User: The target is a 2-amino-4-hydroxy-6-hydroxymethyldihydropteridine diphosphokinase from Bacilli: MMNDVYISAGSNMGDRESYLEFALKELERLESFAIQSISPIYETAPIGYTEQPPFLNLALHGKTAYSPSELLKQVQEIEKKAQRVRDIRWGPRTLDLDILLYNQETIIMDNLVIPHPRMKERGFVIIPLYDIAPHLMLLPEQLPIEQLYRQFAHEVGIVKWSEGRLSVSKIVES

The starting minibinder is: EMDLTERYKKLKRNKNPEEYKKEMKEFLKLLKKLLKKKYGDDYDDYYYEYYDYLEKEYEKLKEKQ

The predicted pose of the binder on its target:
């Protein structure tokens, strides 16, 4: 049985686009995961004009036979591979992978909460997600994602970074 | 620690308003505890989304009586 999952990817360190490409390549290498669509890349200014560098963000839709816990383990392993130095606090993030949605399910466990608790307040999540899934209804109240998108579309600080999208075939050839 | 997923599903299927309200209070208490542990002080919006949703569902159950 194949499950619909949505993942947010972000990087604010080094060659940010290359880290996003790395994430997509690693996800495609998973035996039980297949990328269905990938949003444009967006650049986001840090919240509150902090000292952190700007993020590049994308959203993706995947099909998976992994359970939520199995998928989390795979995503965490990809994040670990992206980092050369462990335990860097308060610094730039090499690669963040967040599981946003798993089917139309509510999952509440110590190590995994779905829908992701912060997604509705994050323009850098909602804007790319709307690009690939404009008809999503977000739990618990079945909120149309379009309503959140309209709120963020009037806010400054999130701009499309690339007119093109990373493609799966391009990633595999590397 | 505890997996609240099945507890949430069971709560949503409960059609008895008194049992629903009792379980809703316990679920929200556990949810707050879990979110605070995982996400610290910034869990409030997510917690209140579920609180507001479950309260609205409770009112619908009472109206059906």
């Amino acid at each position: 049985m194949m499950n619909d999952v949505y993942i947010s990817a972000g990087s604010n360190m080094g060659d940010r686009e290359s880290y996003l490409e790395f994430a997509l390549k690693e996800l495609e290498r998973l035996e039980s995961f297949a990328i269905q669509s990938i949003s444009p890349i967006y650049e986001t200014a840090p919240i509150g004009y902090t000292e952190q560098p700007p993020f590049l963000n994308l959203a993706l839709h995947g099909k998976t036979a992994y359970s939520p816990s199995e998928l989390l383990k795979q995503v965490q392993e990809i994040e670990k591979k992206a980092q050369r130095v462990r335990d860097i606090r308060w610094g730039p993030r090499t690669l963040d992978l967040d599981i946003l949605l798993y089917n139309q399910e509510t999952i509440i466990m110590d190590n995994l909460v779905i829908p992701h608790p912060r997604m509705k307040e994050r323009g850098f999540v909602i804007i790319p997600l709307y690009d690939i899934a404009p008809h999503l209804m977000l739990l618990p109240e079945q909120l149309p994602i379009e309503q959140l998108y309209r709120q963020f579309a009037h806010e400054v600080g999130i701009v499309k970074w690339s007119e093109g999208r990373l493609s799966v075939s391009k990633i595999v050839e590397s | 620690e505890m997996d609240l997923t099945e507890r949430y599903k069971k709560l949503k299927r409960n059609k008895n308003p008194e049992e629903y309200k009792k379980e809703m209070k316990e679920f929200l208490k556990l949810l707050k505890k879990l979110l605070k542990k995982k996400y610290g002080d910034d869990y409030d919006d997510y917690y209140y989304e579920y609180y507001d949703y479950l309260e609205k569902e409770y009112e619908k159950l009472k109206e059906k009586q």

How does it sit?

Model: The structures and binding effects here all come from computation, not measurement. Three binder helices cover the target's T106 to E121 stretch, plus P140 and E141; every residue I number above 100 is the target's. The binder's L4 and T5 hydrogen-bond to the backbone of I108, a strand residue also touched by F27, L31 and L34. Its Y39 and Y46 cover V113 and P117, Y50 and Y53 meet P140, and E49 forms a salt bridge with K120.

User: What happens with L to V at position 4 and T to V at position 5?

Model: Predicted binding is greatly reduced. Both first-helix residues originally hydrogen-bond to target I108, and the candidate has no reliable placement. Valine lacks threonine's hydroxyl and is shorter than leucine, but either change could be responsible.

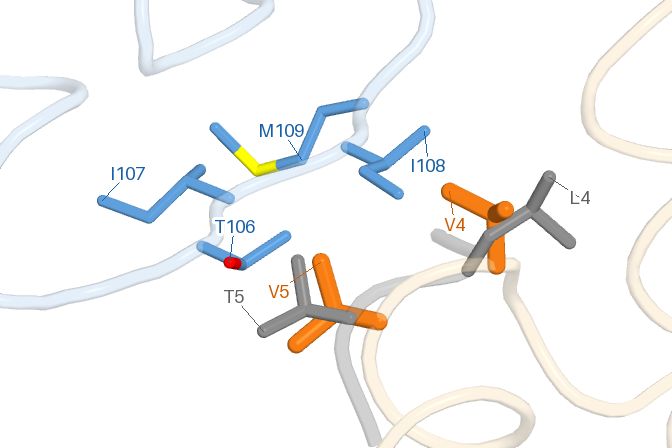
L to V at position 4 and T to V at position 5, overlaid on the earlier pose near I107 and I108, with old side chains gray, new ones orange and target residues blue. Throughout, dashed lines are the polar contacts of just the one model drawn; the discussion ignores those that don't recur across predictions.

User: And Y to R at position 53?

Model: This is expected to be a much weaker binder. In the third helix, tyrosine lies against target P140 and E141, whereas arginine hydrogen-bonds to the P140 backbone. That bond apparently cannot replace a flat ring against proline.

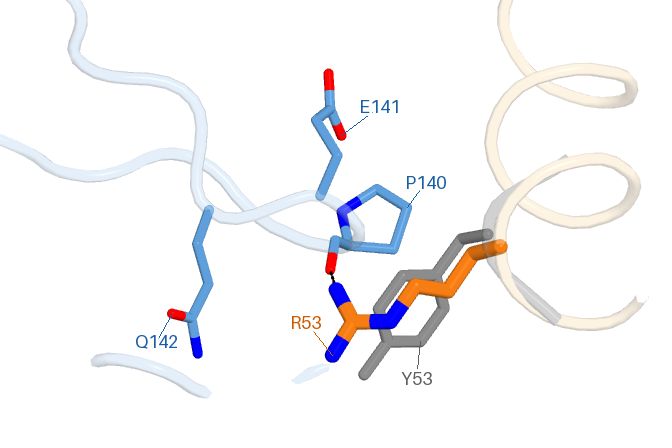
Y to R at position 53, near target P140 and E141.

User: How about Y to Q at position 8 with L to I at position 34?

Model: The calculation disfavors the pair. Q8, in the first helix, still touches target T106. I34, in the second, keeps M109 but loses I108 and D110. This candidate alone cannot separate their effects.

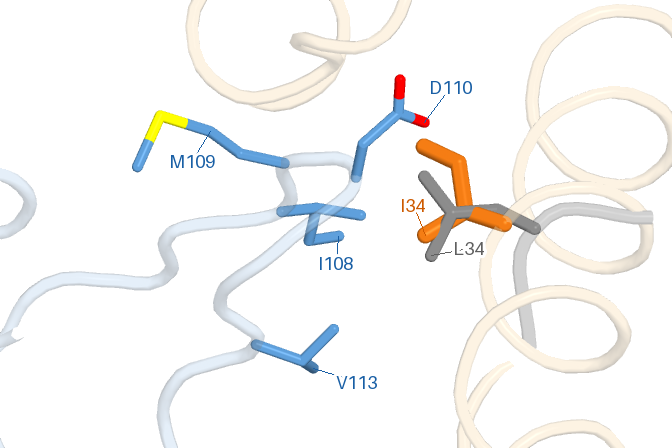
L to I at position 34, near target I108, M109 and D110.

User: What about L to H at position 34?

Model: Predicted binding is essentially unchanged. Histidine keeps leucine's contacts with target I108 and D110 and hydrogen-bonds to the M109 backbone, while binder L4 loses its backbone bond to I108. Gains and losses may cancel, and the start remains the running best.

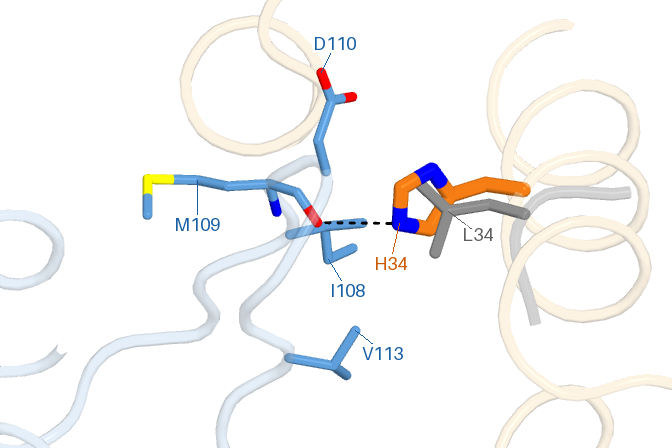
L to H at position 34, near target I108, M109 and D110.

User: And L to I at position 34 alone?

Model: The modelled interface improves, making this the running best. Isoleucine gives up target D110 but holds I108 and M109, and its branched shape may suit that hydrophobic patch. Binder Y50 gains a hydrogen bond to T106, and E49 reaches P140. This points to glutamine at position 8 as the earlier pair's liability.

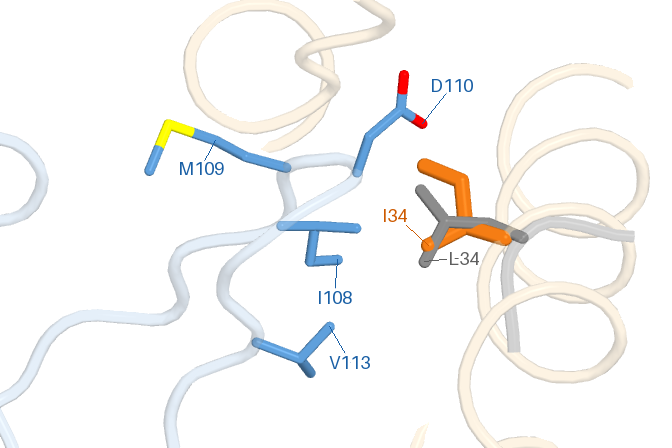
L to I at position 34, beside target I108, M109 and V113.

User: What follows from Y to L at position 8 and E to Y at position 49?

Model: The candidate is far inferior by the score. It removes both the ring against target T106 and the third-helix charge that pairs with K120. Either loss could matter, and no dependable pose emerges to show new contacts.

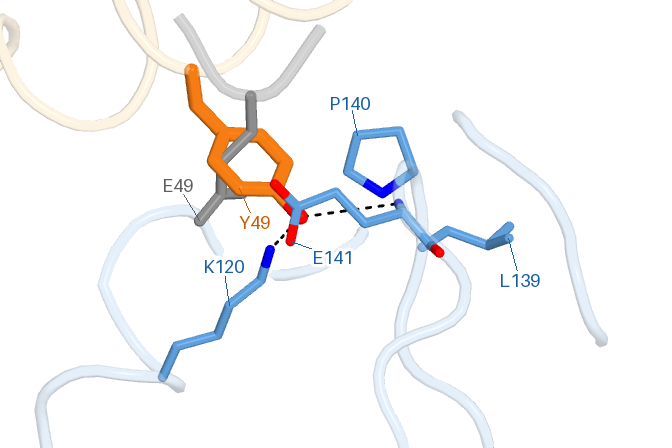
E to Y at position 49, near target K120, P140 and E141.

User: How does T to D at position 5 with Y to V at position 46 fare?

Model: Predicted binding falls sharply. Beforehand, T5 touches target I107 and bonds to the I108 backbone, while Y46 in the third helix covers V113, P115 and P117. The new placement is uncertain. A charge beside the hydrophobic strand may be costly, but neither change is isolated.

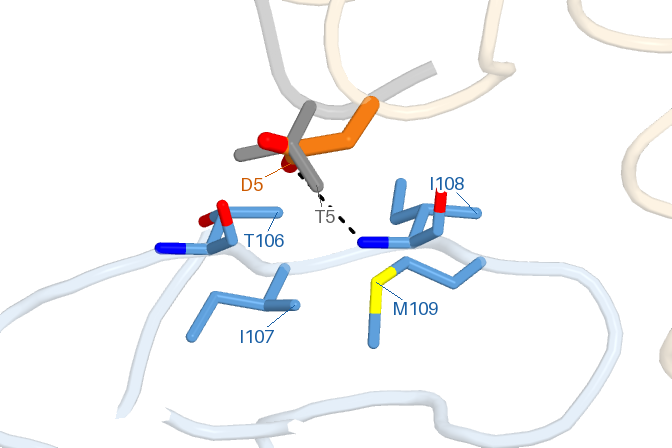
T to D at position 5, near target I107 and I108.

User: And D to G at position 3 with Y to F at position 43?

Model: The calculation has no real preference, so neither is kept. Glycine in the opening loop drops the contact with target M109, and neighboring M2 and L4 lose backbone bonds, at surprisingly little cost. Position 43 makes no lasting target contact with either ring.

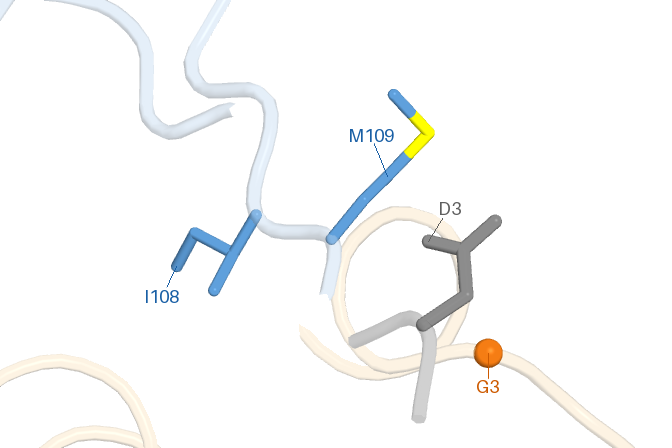
D to G at position 3, near target I108 and M109.

User: What about Y to W at position 50 and Y to V at position 53?

Model: The modelled interface deteriorates badly. W50 adds contact with target I108 but loses the hydrogen bond to T106. V53 touches P140 and E141, while binder E49 loses its packing against K120 and P140. Removing the ring at 53 is again a suspect, though tryptophan may share the blame.

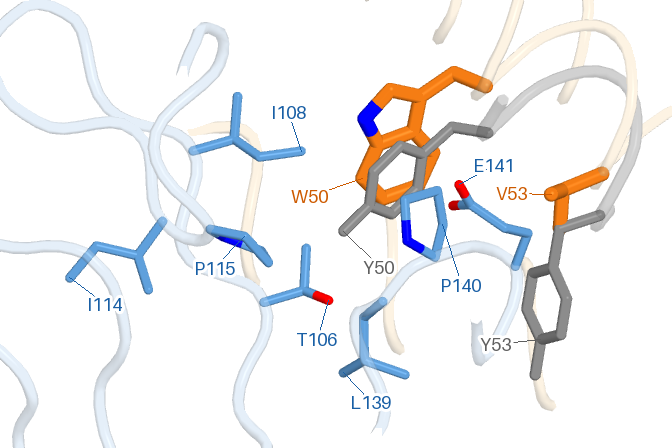
Y to W at position 50 and Y to V at position 53, near target T106, I108 and P140.

User: And Y to A at position 8?

Model: A much weaker binder is expected. Alanine no longer holds target T106, and binder Y50 also loses its hydrogen bond there. Together with the glutamine and leucine candidates, this suggests that the large ring supports this part of the interface.

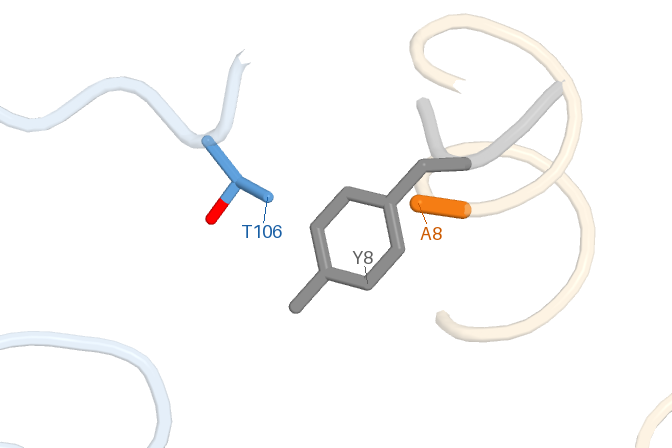
Y to A at position 8, near target T106.

User: What do E to S at position 1 and K to E at position 10 do?

Model: They leave predicted binding about level and are not adopted. Serine rests against target D110, which the terminal glutamate only grazes. Position 10, in the first helix, stays out of the interface with either charge.

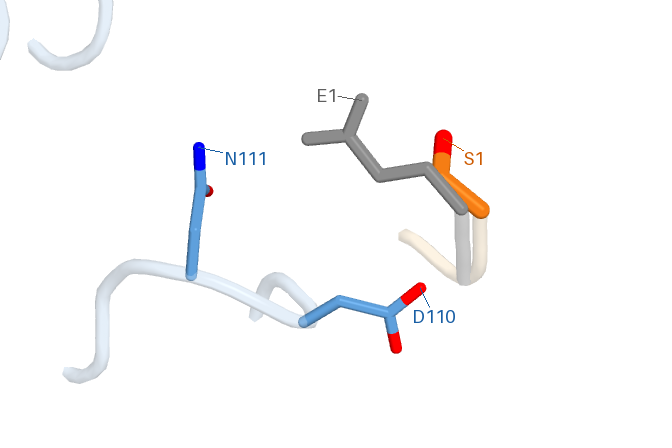
E to S at position 1, near target D110 and N111.

User: And E to P at position 1 with Y to F at position 39?

Model: The candidate roughly ties with the running best, which stays. Proline, like glutamate, merely brushes target D110. F39 in the second helix loses V113 but keeps P117, suggesting that the hydroxyl is dispensable.

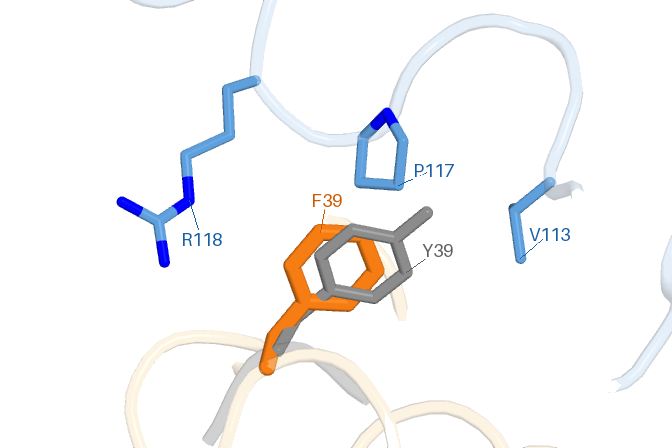
Y to F at position 39, near target V113 and P117.

User: How about D to N at position 3 and D to E at position 42?

Model: Predicted binding is improved, and both enter the running best. N3 keeps the contact with target M109 while shedding a negative charge. In the loop before the third helix, D42 hardly reaches R118, but the longer E42 forms a salt bridge with it, despite nearby E121. Either change could supply the gain.

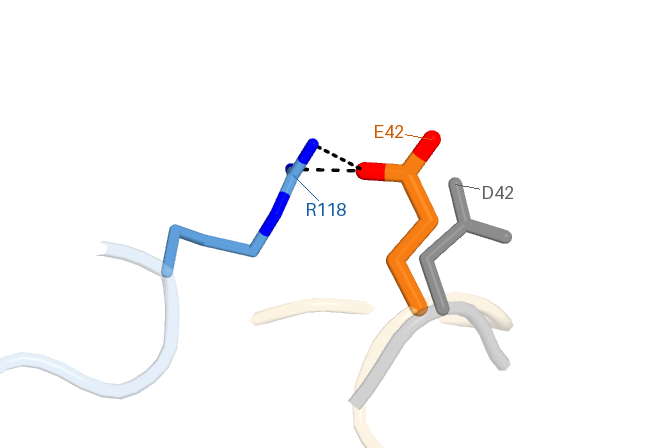
D to E at position 42, near target R118.

User: What about K to L at position 38 and Y to G at position 46?

Model: The calculation favors this pair, and both are carried forward. L38 in the second helix touches target N111, as lysine does. G46 gives up tyrosine's packing on V113 and P115 and its bond to the I114 backbone, and only skims P117. Meanwhile, binder T5 gains a backbone bond to I108, and Y8 reaches that residue too. Less bulk may let the binder settle differently, but neither change earns the credit alone.

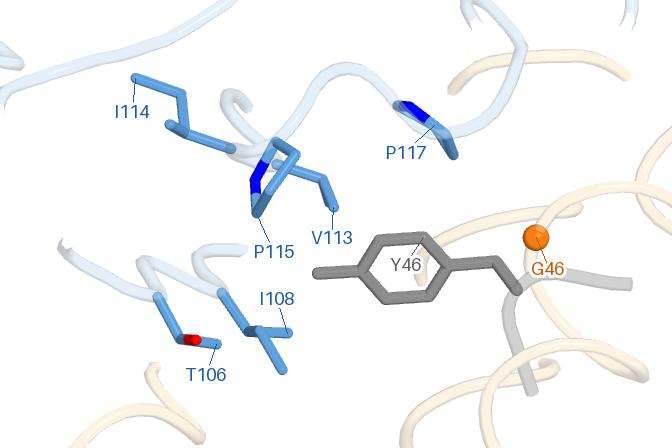
Y to G at position 46, near target V113, P115 and P117.

User: And L to G at position 30 with E to Q at position 49?

Model: Predicted binding holds steady, so the running best stands. Position 30, in the second helix, is off the interface before and after. Q49 trades the salt bridge for hydrogen bonds to target K120 and the P117 backbone, and removes a like charge near E141. A neutral polar partner for K120 seems adequate.

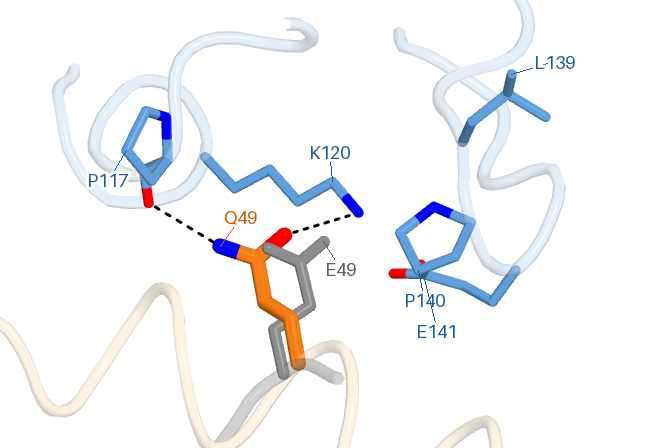
E to Q at position 49, near target P117, K120 and E141.

User: What does Q to E at position 65 do?

Model: It is neither superior nor inferior by the score, and is not kept. Neither side chain at the binder's tail engages the target, so the added charge probably has nothing to act on.

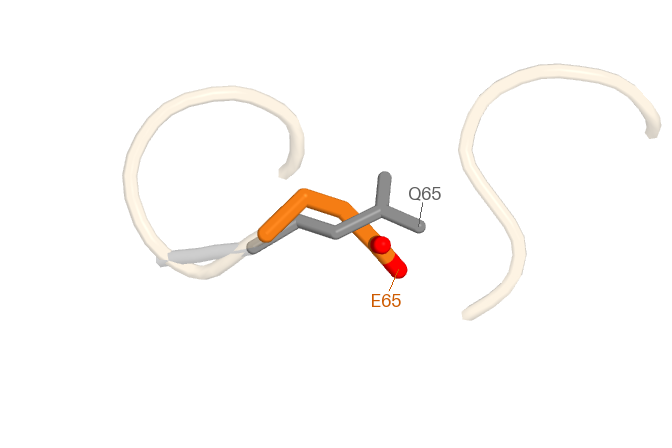
Q to E at position 65, with no target residue close enough to draw.

User: How about Y to Q at position 8 and Y to W at position 39?

Model: The calculation strongly disfavors them. In the running best, Y8 touches target T106 and I108, and Y39 lies along H116, P117 and R118. The candidate cannot be placed with confidence. Losing Y8 fits the earlier setbacks, so tryptophan's own effect remains unknown.

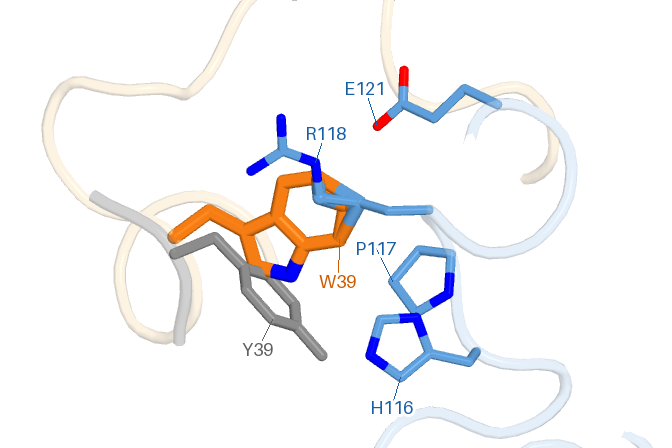
Y to W at position 39, near target H116, P117 and R118.

User: And L to I at position 61?

Model: Predicted binding drops steeply. Neither residue, late in the third helix, holds a target contact, although binder E49 loses its salt bridge with K120. The contacts do not explain so large an effect; isoleucine may disturb the binder's own helix packing.

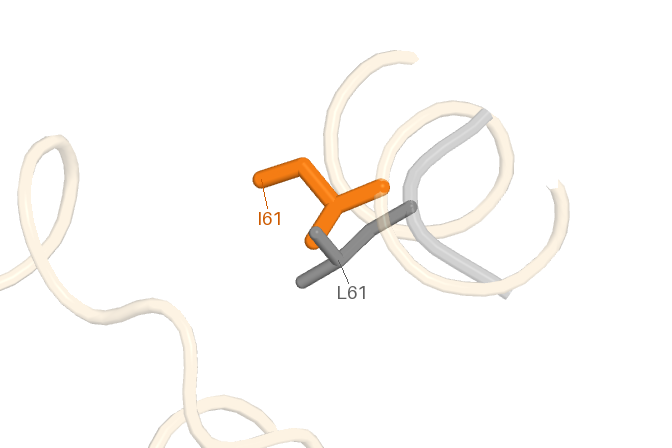
L to I at position 61, with no target residue close enough to draw.

User: What about L to V at position 4 with D to S at position 45?

Model: The modelled interface deteriorates greatly. The pose shifts: V4 bonds to the backbone of target T106 instead of I108, and binder M2 moves from D110 to I108. S45 in the third helix retains little of aspartate's contact with E121. The slip along the strand may be the cost, though its cause is not isolated.

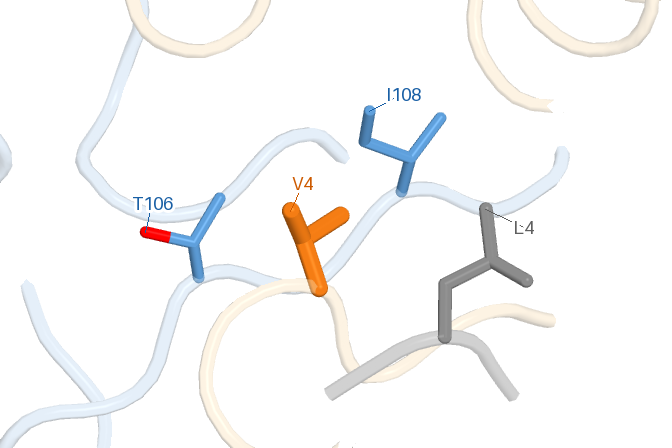
L to V at position 4, near target T106 and I108, with the old binder overlaid on the new pose.

User: Which design is best overall?

Model: It combines D to N at position 3, L to I at position 34, K to L at position 38, D to E at position 42 and Y to G at position 46. It is expected to be a much stronger binder than the start, and its interface is confidently modelled, although the E42 salt bridge does not persist.

Its sequence is: EMNLTERYKKLKRNKNPEEYKKEMKEFLKLLKKILKKLYGDEYDDGYYEYYDYLEKEYEKLKEKQ

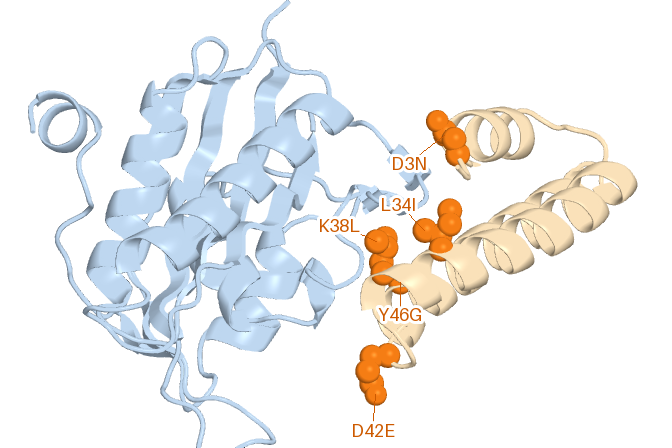
The final complex, with the target pale blue, the binder pale orange and side chains that differ from the start as orange spheres.

User: What does this target want from a binder?

Model: The predictions favor backbone hydrogen bonds from binder positions 2, 4 and 5 to target D110 and I108, with L4, T5 and F27 around I108 and hydrophobic I34 against M109. They favor tyrosine at 8 against T106 and I108, Y50 and Y53 against P140, and tyrosine or phenylalanine at 39 over P117. Position 49 suits glutamate or glutamine facing K120. N3 with E42, and L38 with G46, are supported only as pairs.

The predictions argue against shrinking Y8, putting arginine at 53 or putting isoleucine at 61, even though 61 is off the interface. Valine at 4 and replacements for T5 also look risky, although that evidence comes only from combined changes.